Biochemist: The target is RQC P-site tRNA stabilizing factor: MRIDKFLKNSRIIKRRTVAKEACEQGRVLVNGKIAKPGTLVNVGDIIEINFGTRTMKIEVLQLLEHVTKDNAHNMYNII

The starting nanobody is: DVQLVESGGGLVQAGGSLRLSCAASGFIINTLIEYWGRQAPGKGREWVSDILSNTGLTYYASSVKGRFTISRDNAKNTLYLQMNNLKPEDTALYYCVKAYFSSGEFGEVWGQGTQVTVSS

Co-folded model of the target and the binder:
Amino acid sequence: MRIDKFLKNSRIIKRRTVAKEACEQGRVLVNGKIAKPGTLVNVGDIIEINFGTRTMKIEVLQLLEHVTKDNAHNMYNII
Amino acid sequence: DVQLVESGGGLVQAGGSLRLSCAASGFIINTLIEYWGRQAPGKGREWVSDILSNTGLTYYASSVKGRFTISRDNAKNTLYLQMNNLKPEDTALYYCVKAYFSSGEFGEVWGQGTQVTVSS
């Protein structure tokens, strides 16, 4: 799954255009490497999202194609 | 411009409770994450708790987990931090932050903070 779609589906960054821009500004790391919007992620990958002074670090648990507001948080665990 | 104003700080004895408020003066479209930080005298800033704006997911620093609860009242545009079982090491200036995306840019809004002093 593309990282920009993952961030949207997981609702960490609800709008895909905002997720793409976060990647383009170097705010998103996948396994320690700056991600492009099209970078593929898999279960077990470590993602860091820089919001400014706060960086969220997560582990990918599931790649859900069809998400609801109630199950989106099952895609990751905050570490 | 949006301003954040913290309140609810003060002097409290160890074991006591306080509820901090962070009132926003306006609305920020595309708020991504909101959090509380603190700064003790002579120390760097420490992240305390956050709430992810799109899911309501909350997370806590290990030093405060089980004692502090972050919450949000959307109708009042106010972020809260309920602090229970306070300890002298919780003494700090507490501040709130909103991180957002607007007009192609990522930004933050910071409050000035409210002082919490816990006496033994």

Structural biologist: All structures and effects on binding here are computed rather than measured.

Biochemist: Numbering each chain sequentially, take F101Y with F106Y in the binder's CDR3. Both phenylalanines touch target V18 and E21, and F106 also reaches A22, Q25 and R27. Does the pair do anything to binding at all?

Structural biologist: Yes, it greatly weakens predicted binding, leaving no reliable placement. The added hydroxyls may fit poorly, though either mutation could be responsible.

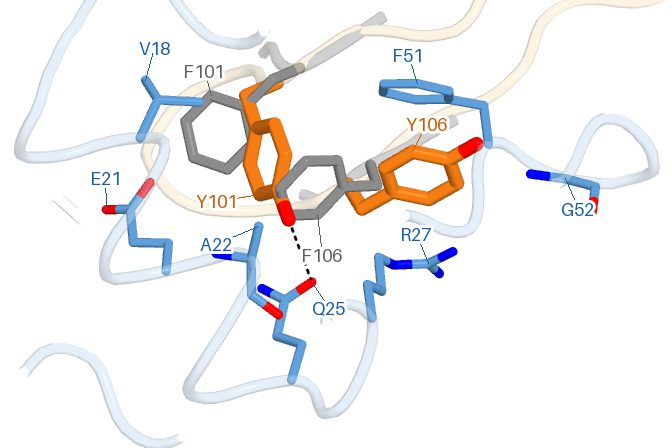
Binder F101Y and F106Y, old side chains gray and new ones orange, with target residues including V18, E21 and Q25 in blue. These views use one predicted model apiece and draw its polar contacts as dashes; some don't hold up in repeat predictions, and the text doesn't count them.

Biochemist: In CDR2, binder L57 only grazes target Y76. Does L57R improve complementarity?

Structural biologist: No, predicted binding is about the same. The arginine meets target H73, and binder Y59 picks up target M56, but the start remains the running best.

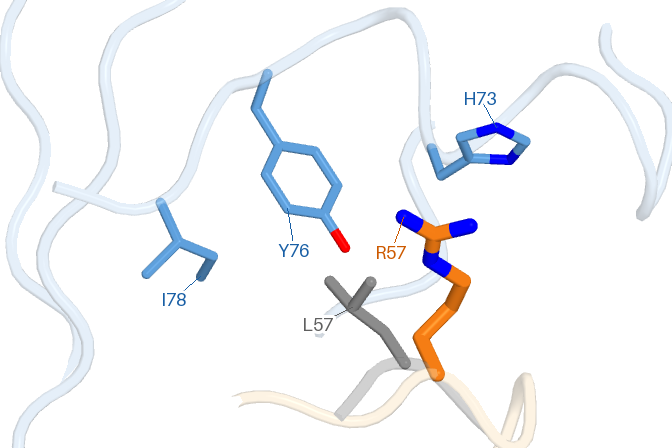
Binder L57R beside target H73, Y76 and I78.

Biochemist: In CDR1, binder L32 rests on target F51, while binder Y35 hydrogen-bonds to target T53 and touches R54. What does L32M with Y35S do to the strength of the complex?

Structural biologist: It is predicted to weaken it sharply, with no dependable arrangement. Serine probably cannot span tyrosine's contacts, but the methionine may also contribute.

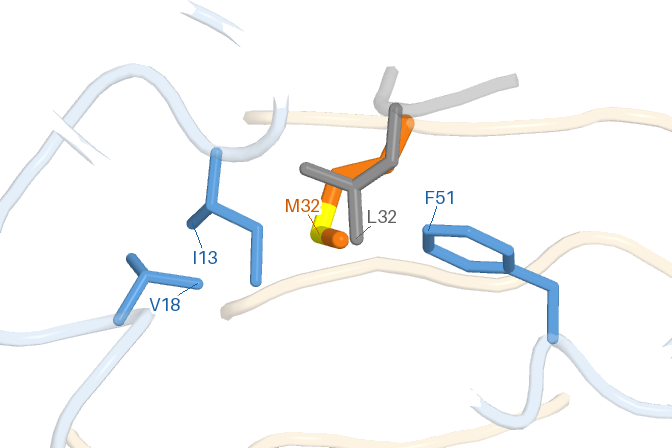
Binder L32M beside target I13, V18 and F51.

Biochemist: Binder I33, in CDR1, also leans on target F51. Characterise the effect of I33V.

Structural biologist: Very unfavourable: modelled binding suffers, and no convincing complex emerges. Valine is just one carbon smaller, suggesting that this hydrophobic contact needs close filling.

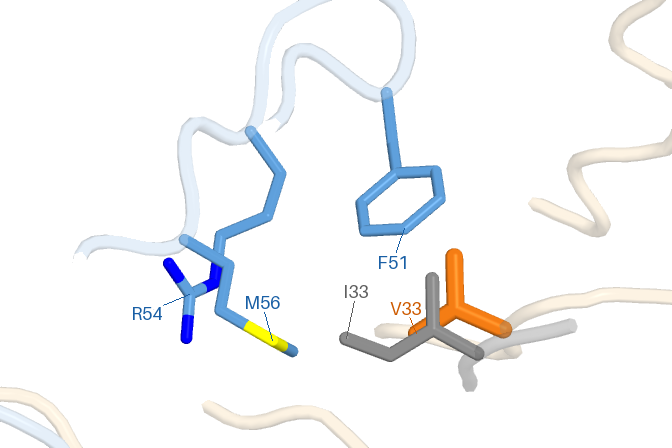
Binder I33V beside target F51, R54 and M56.

Biochemist: Binder D50, in CDR2, forms a salt bridge with target R54. Does D50Y affect binding at all?

Structural biologist: Yes, predicted binding is far weaker and the placement uncertain. Tyrosine removes the arginine's charge partner and probably crowds the site.

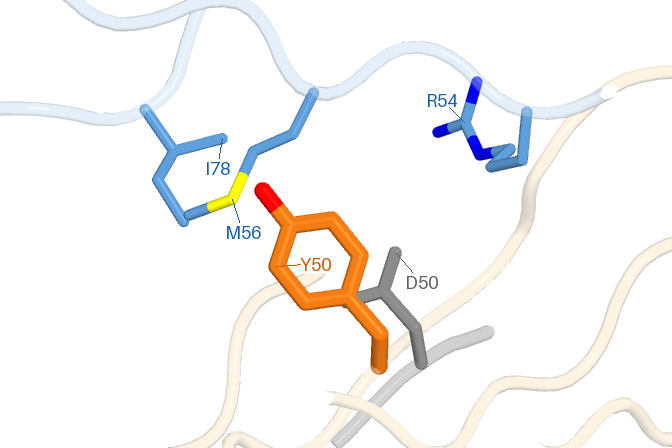
Binder D50Y beside target R54, M56 and I78.

Biochemist: Binder F106 spans the target helix from V18 to Q25, plus R27. Does F106L improve the fit?

Structural biologist: No, computed binding worsens greatly, without a trustworthy pose. Leucine is hydrophobic too, but presumably cannot replace the ring's broad, flat surface.

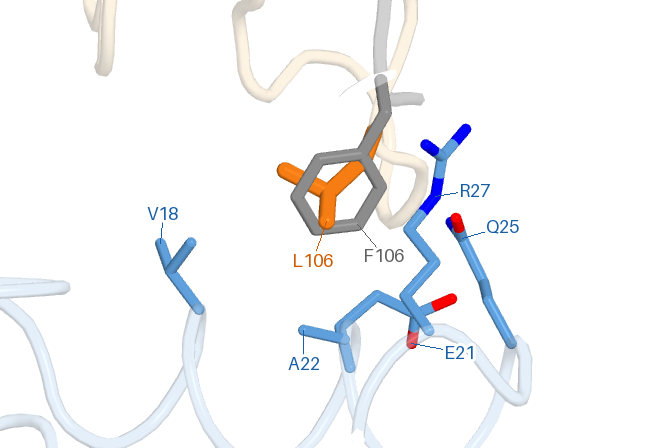
Binder F106L beside target V18, E21, A22, Q25 and R27.

Biochemist: Binder F101 lies against target V18 and E21. What does F101W do to the complex?

Structural biologist: It weakens it, by prediction. Tryptophan keeps V18 but loses E21, so the larger ring may sit less evenly on the helix.

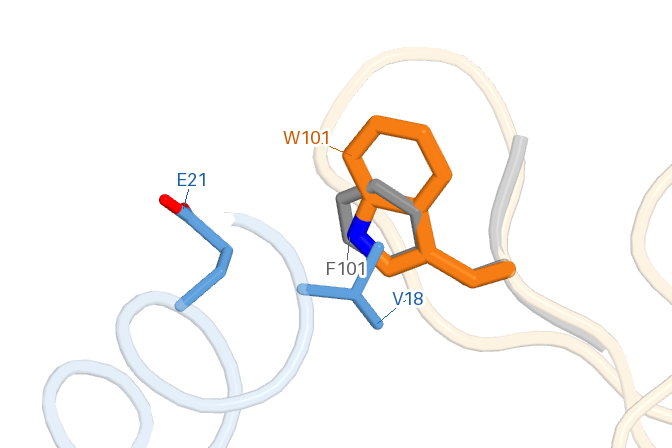
Binder F101W beside target V18 and E21.

Biochemist: Binder N54, in CDR2, touches target K14. How would you characterise N54D?

Structural biologist: Favourable: predicted binding improves. Aspartate keeps that contact, forms a salt bridge with target R11 and hydrogen-bonds through its backbone to target K69. A negative charge likely suits this basic patch. This mutant becomes the running best.

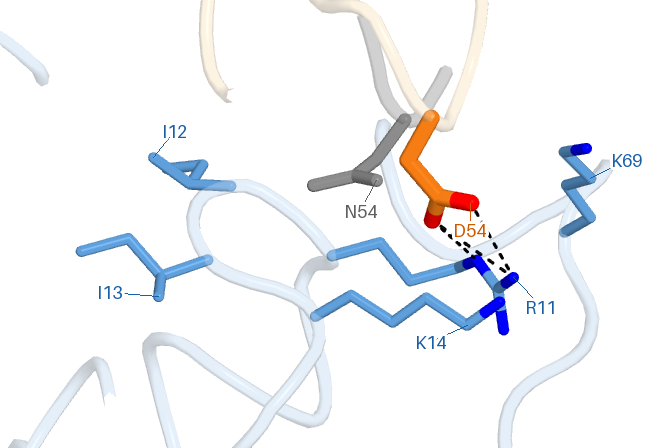
Binder N54D beside target R11, K14 and K69.

Biochemist: Binder T31, in CDR1, has no consistent target contact, and binder L57 now rests on target H73. Does T31V with L57R do anything to binding?

Structural biologist: Yes, it strengthens predicted binding, and both join N54D in the running best. V31 makes no lasting contact, R57 keeps target H73, and binder Y59 gains target Y76. L57R alone is neutral in the starting design, so the benefit could come from valine or from the combination, including D54. The contacts don't settle it.

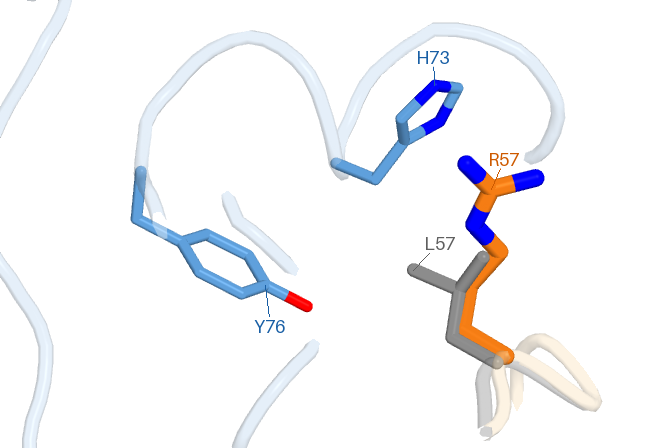
Binder L57R beside target H73 and Y76.

Biochemist: In CDR3, binder F106 covers the target helix, while binder E108 touches target G52 and T53, hydrogen-bonding to the threonine's backbone and side chain. Does F106K with E108K improve complementarity?

Structural biologist: No, predicted binding is much worse, with no credible placement. Losing the ring or the hydrogen-bond acceptor could explain it, as could positive charge near target arginines.

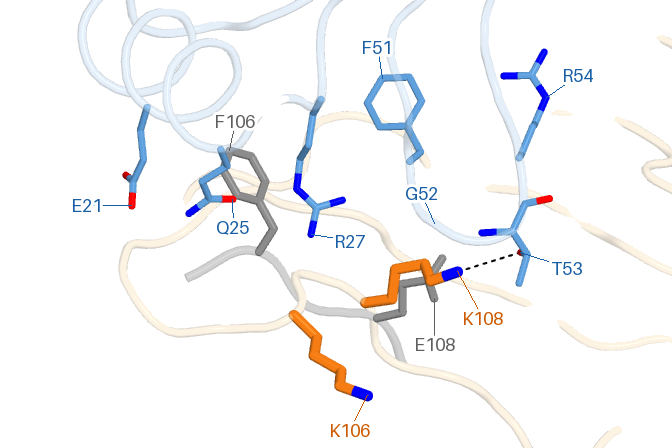
Binder F106K and E108K beside target E21, R27, T53 and R54.

Biochemist: What does E108D, at that same binder contact with target G52 and T53, do to the strength of the complex?

Structural biologist: It weakens it severely in the model. Aspartate only brushes target F51, G52 and T53, and the hydrogen bonds vanish. Binder L52 also loses target I12, and binder Y59 loses target M56. The charge is unchanged, so reach appears to matter.

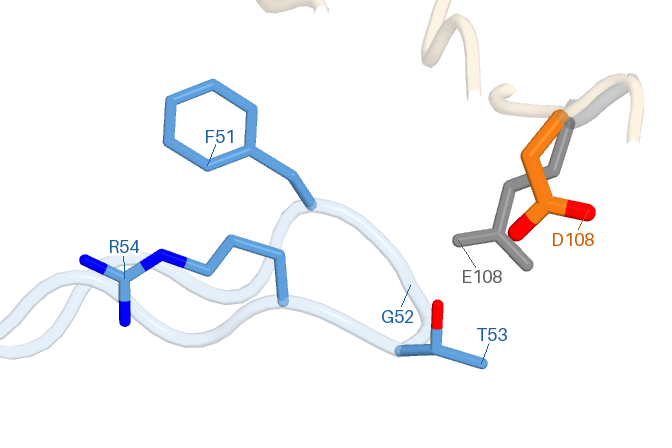
Binder E108D beside target F51, G52 and T53.

Biochemist: Binder Y59, in CDR2, now contacts target M56, Y76 and I78, with a hydrogen bond to Y76. Characterise Y59I.

Structural biologist: Neutral: expected binding is essentially unaltered, and the running best stands. Isoleucine keeps M56 and I78. Binder R57 gains packing and a hydrogen bond with target Y76, and bonds to the target H73 backbone, perhaps compensating for the lost ring.

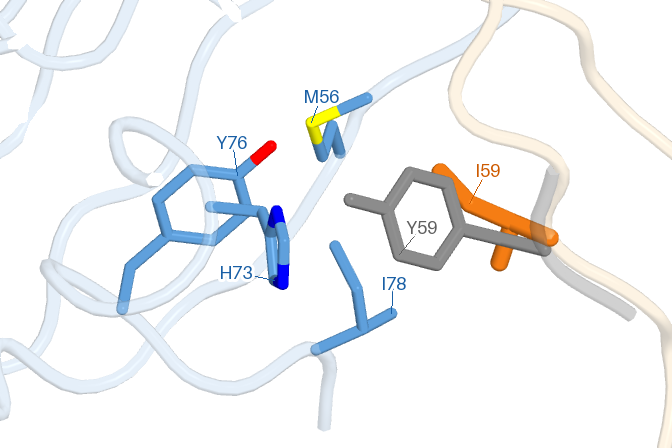
Binder Y59I beside target M56, H73, Y76 and I78.

Biochemist: In CDR3, binder F101 touches target V18 and E21, while binder E105 has no stable target partner. Does F101L with E105S change binding at all?

Structural biologist: Yes, it greatly weakens predicted binding. Leucine still meets target V18 and E21 and adds A22, while serine skims E21 and Q25. Elsewhere, binder L52 loses target I12, and binder Y59 loses target M56 and Y76. The binder may shift, but neither mutation can be singled out.

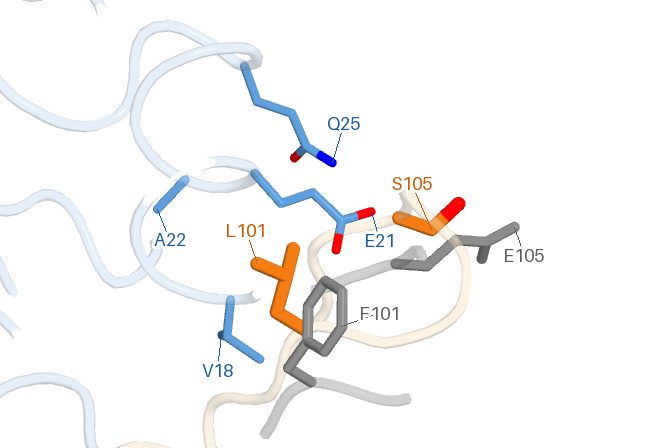
Binder F101L and E105S beside target V18, E21, A22 and Q25.

Biochemist: Binder D54 engages target R11, K14 and K69, and binder F101 sits on target V18 and E21. Does D54S with F101W improve the fit?

Structural biologist: No, modelled binding worsens. Serine touches R11 and K14 and bonds to the R11 backbone, but loses the salt bridge. Tryptophan again loses E21, and CDR2 loses packing against target M56 and Y76. F101W is unfavourable alone, so serine's share is unclear.

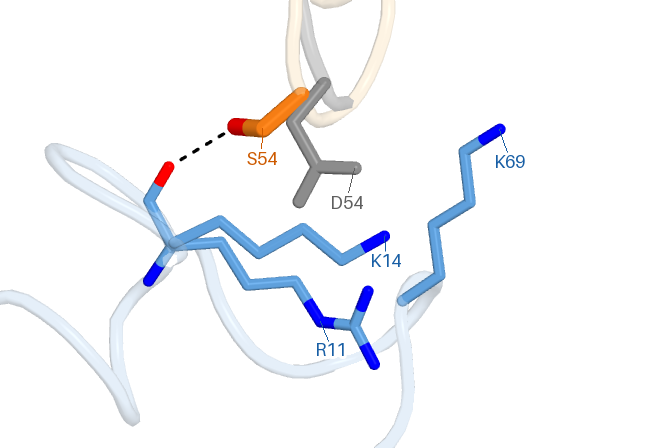
Binder D54S beside target R11, K14 and K69.

Biochemist: Binder I33 sits against target F51. What does I33S do to the complex?

Structural biologist: It is predicted to weaken it drastically, leaving no well-defined pose. As with valine, lost hydrophobic bulk is the likely reason, here with added polarity.

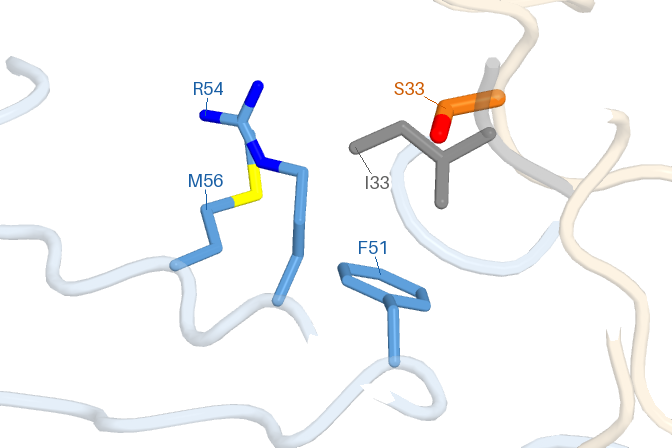
Binder I33S beside target F51, R54 and M56.

Biochemist: Binder Y59 contacts target M56, Y76 and I78. Characterise the effect of Y59T.

Structural biologist: Favourable: predicted binding improves, making this the running best. Threonine keeps only I78, while binder R57 gains packing against target Y76 and I78 and a hydrogen bond to the target H73 backbone. A smaller neighbour may let the arginine settle in. However, isoleucine allows similar gains, so the contacts don't fully explain threonine's advantage.

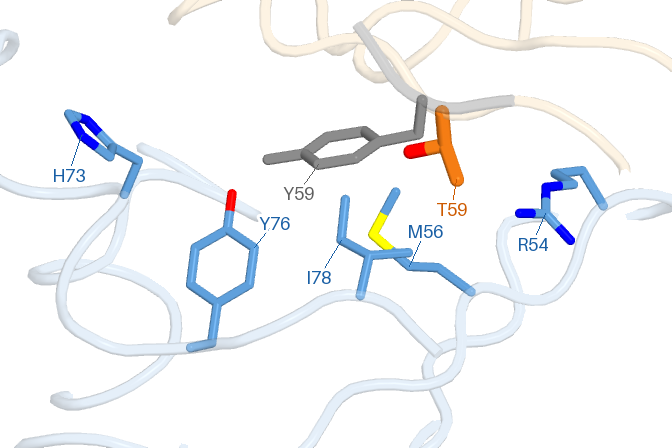
Binder Y59T beside target M56, H73, Y76 and I78.

Biochemist: Which design is best overall?

Structural biologist: The one carrying T31V, N54D, L57R and Y59T, which has a confidently modelled interface and far better predicted binding than the start: DVQLVESGGGLVQAGGSLRLSCAASGFIINVLIEYWGRQAPGKGREWVSDILSDTGRTTYASSVKGRFTISRDNAKNTLYLQMNNLKPEDTALYYCVKAYFSSGEFGEVWGQGTQVTVSS

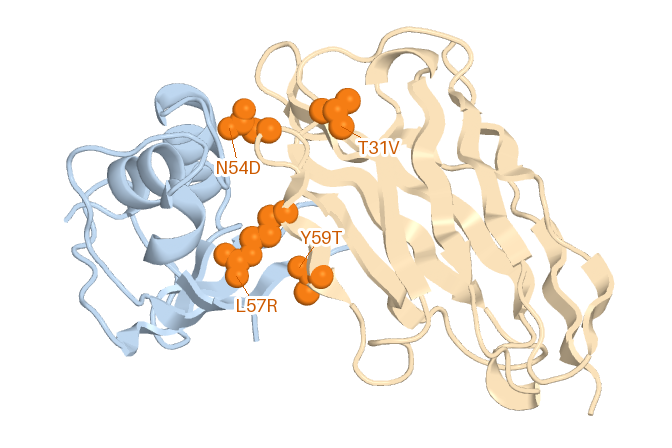
The final complex, target pale blue and binder pale orange, with side chains that differ from the start as orange spheres.

Biochemist: So what does this target want from a binder?

Structural biologist: The predictions favour phenylalanines at binder positions 101 and 106, against the target helix around V18 and E21, and hydrophobic packing on target F51 from binder L32, I33 and A99. Target T53 is met by hydrogen bonds from binder Y35 and a full-length glutamate at 108, while target R54 pairs with binder D50. Framework W47 and W110 also touch this loop, though no mutant tests them.

In CDR2, the predictions favour aspartate at 54, facing the target's basic patch, and arginine at 57 with threonine at 59, along target H73, Y76 and I78. Binder V31 has no clear role. They argue against shrinking binder I33 or E108, replacing D50 with a bulky neutral ring, or exchanging either CDR3 phenylalanine, even for a similar-looking side chain.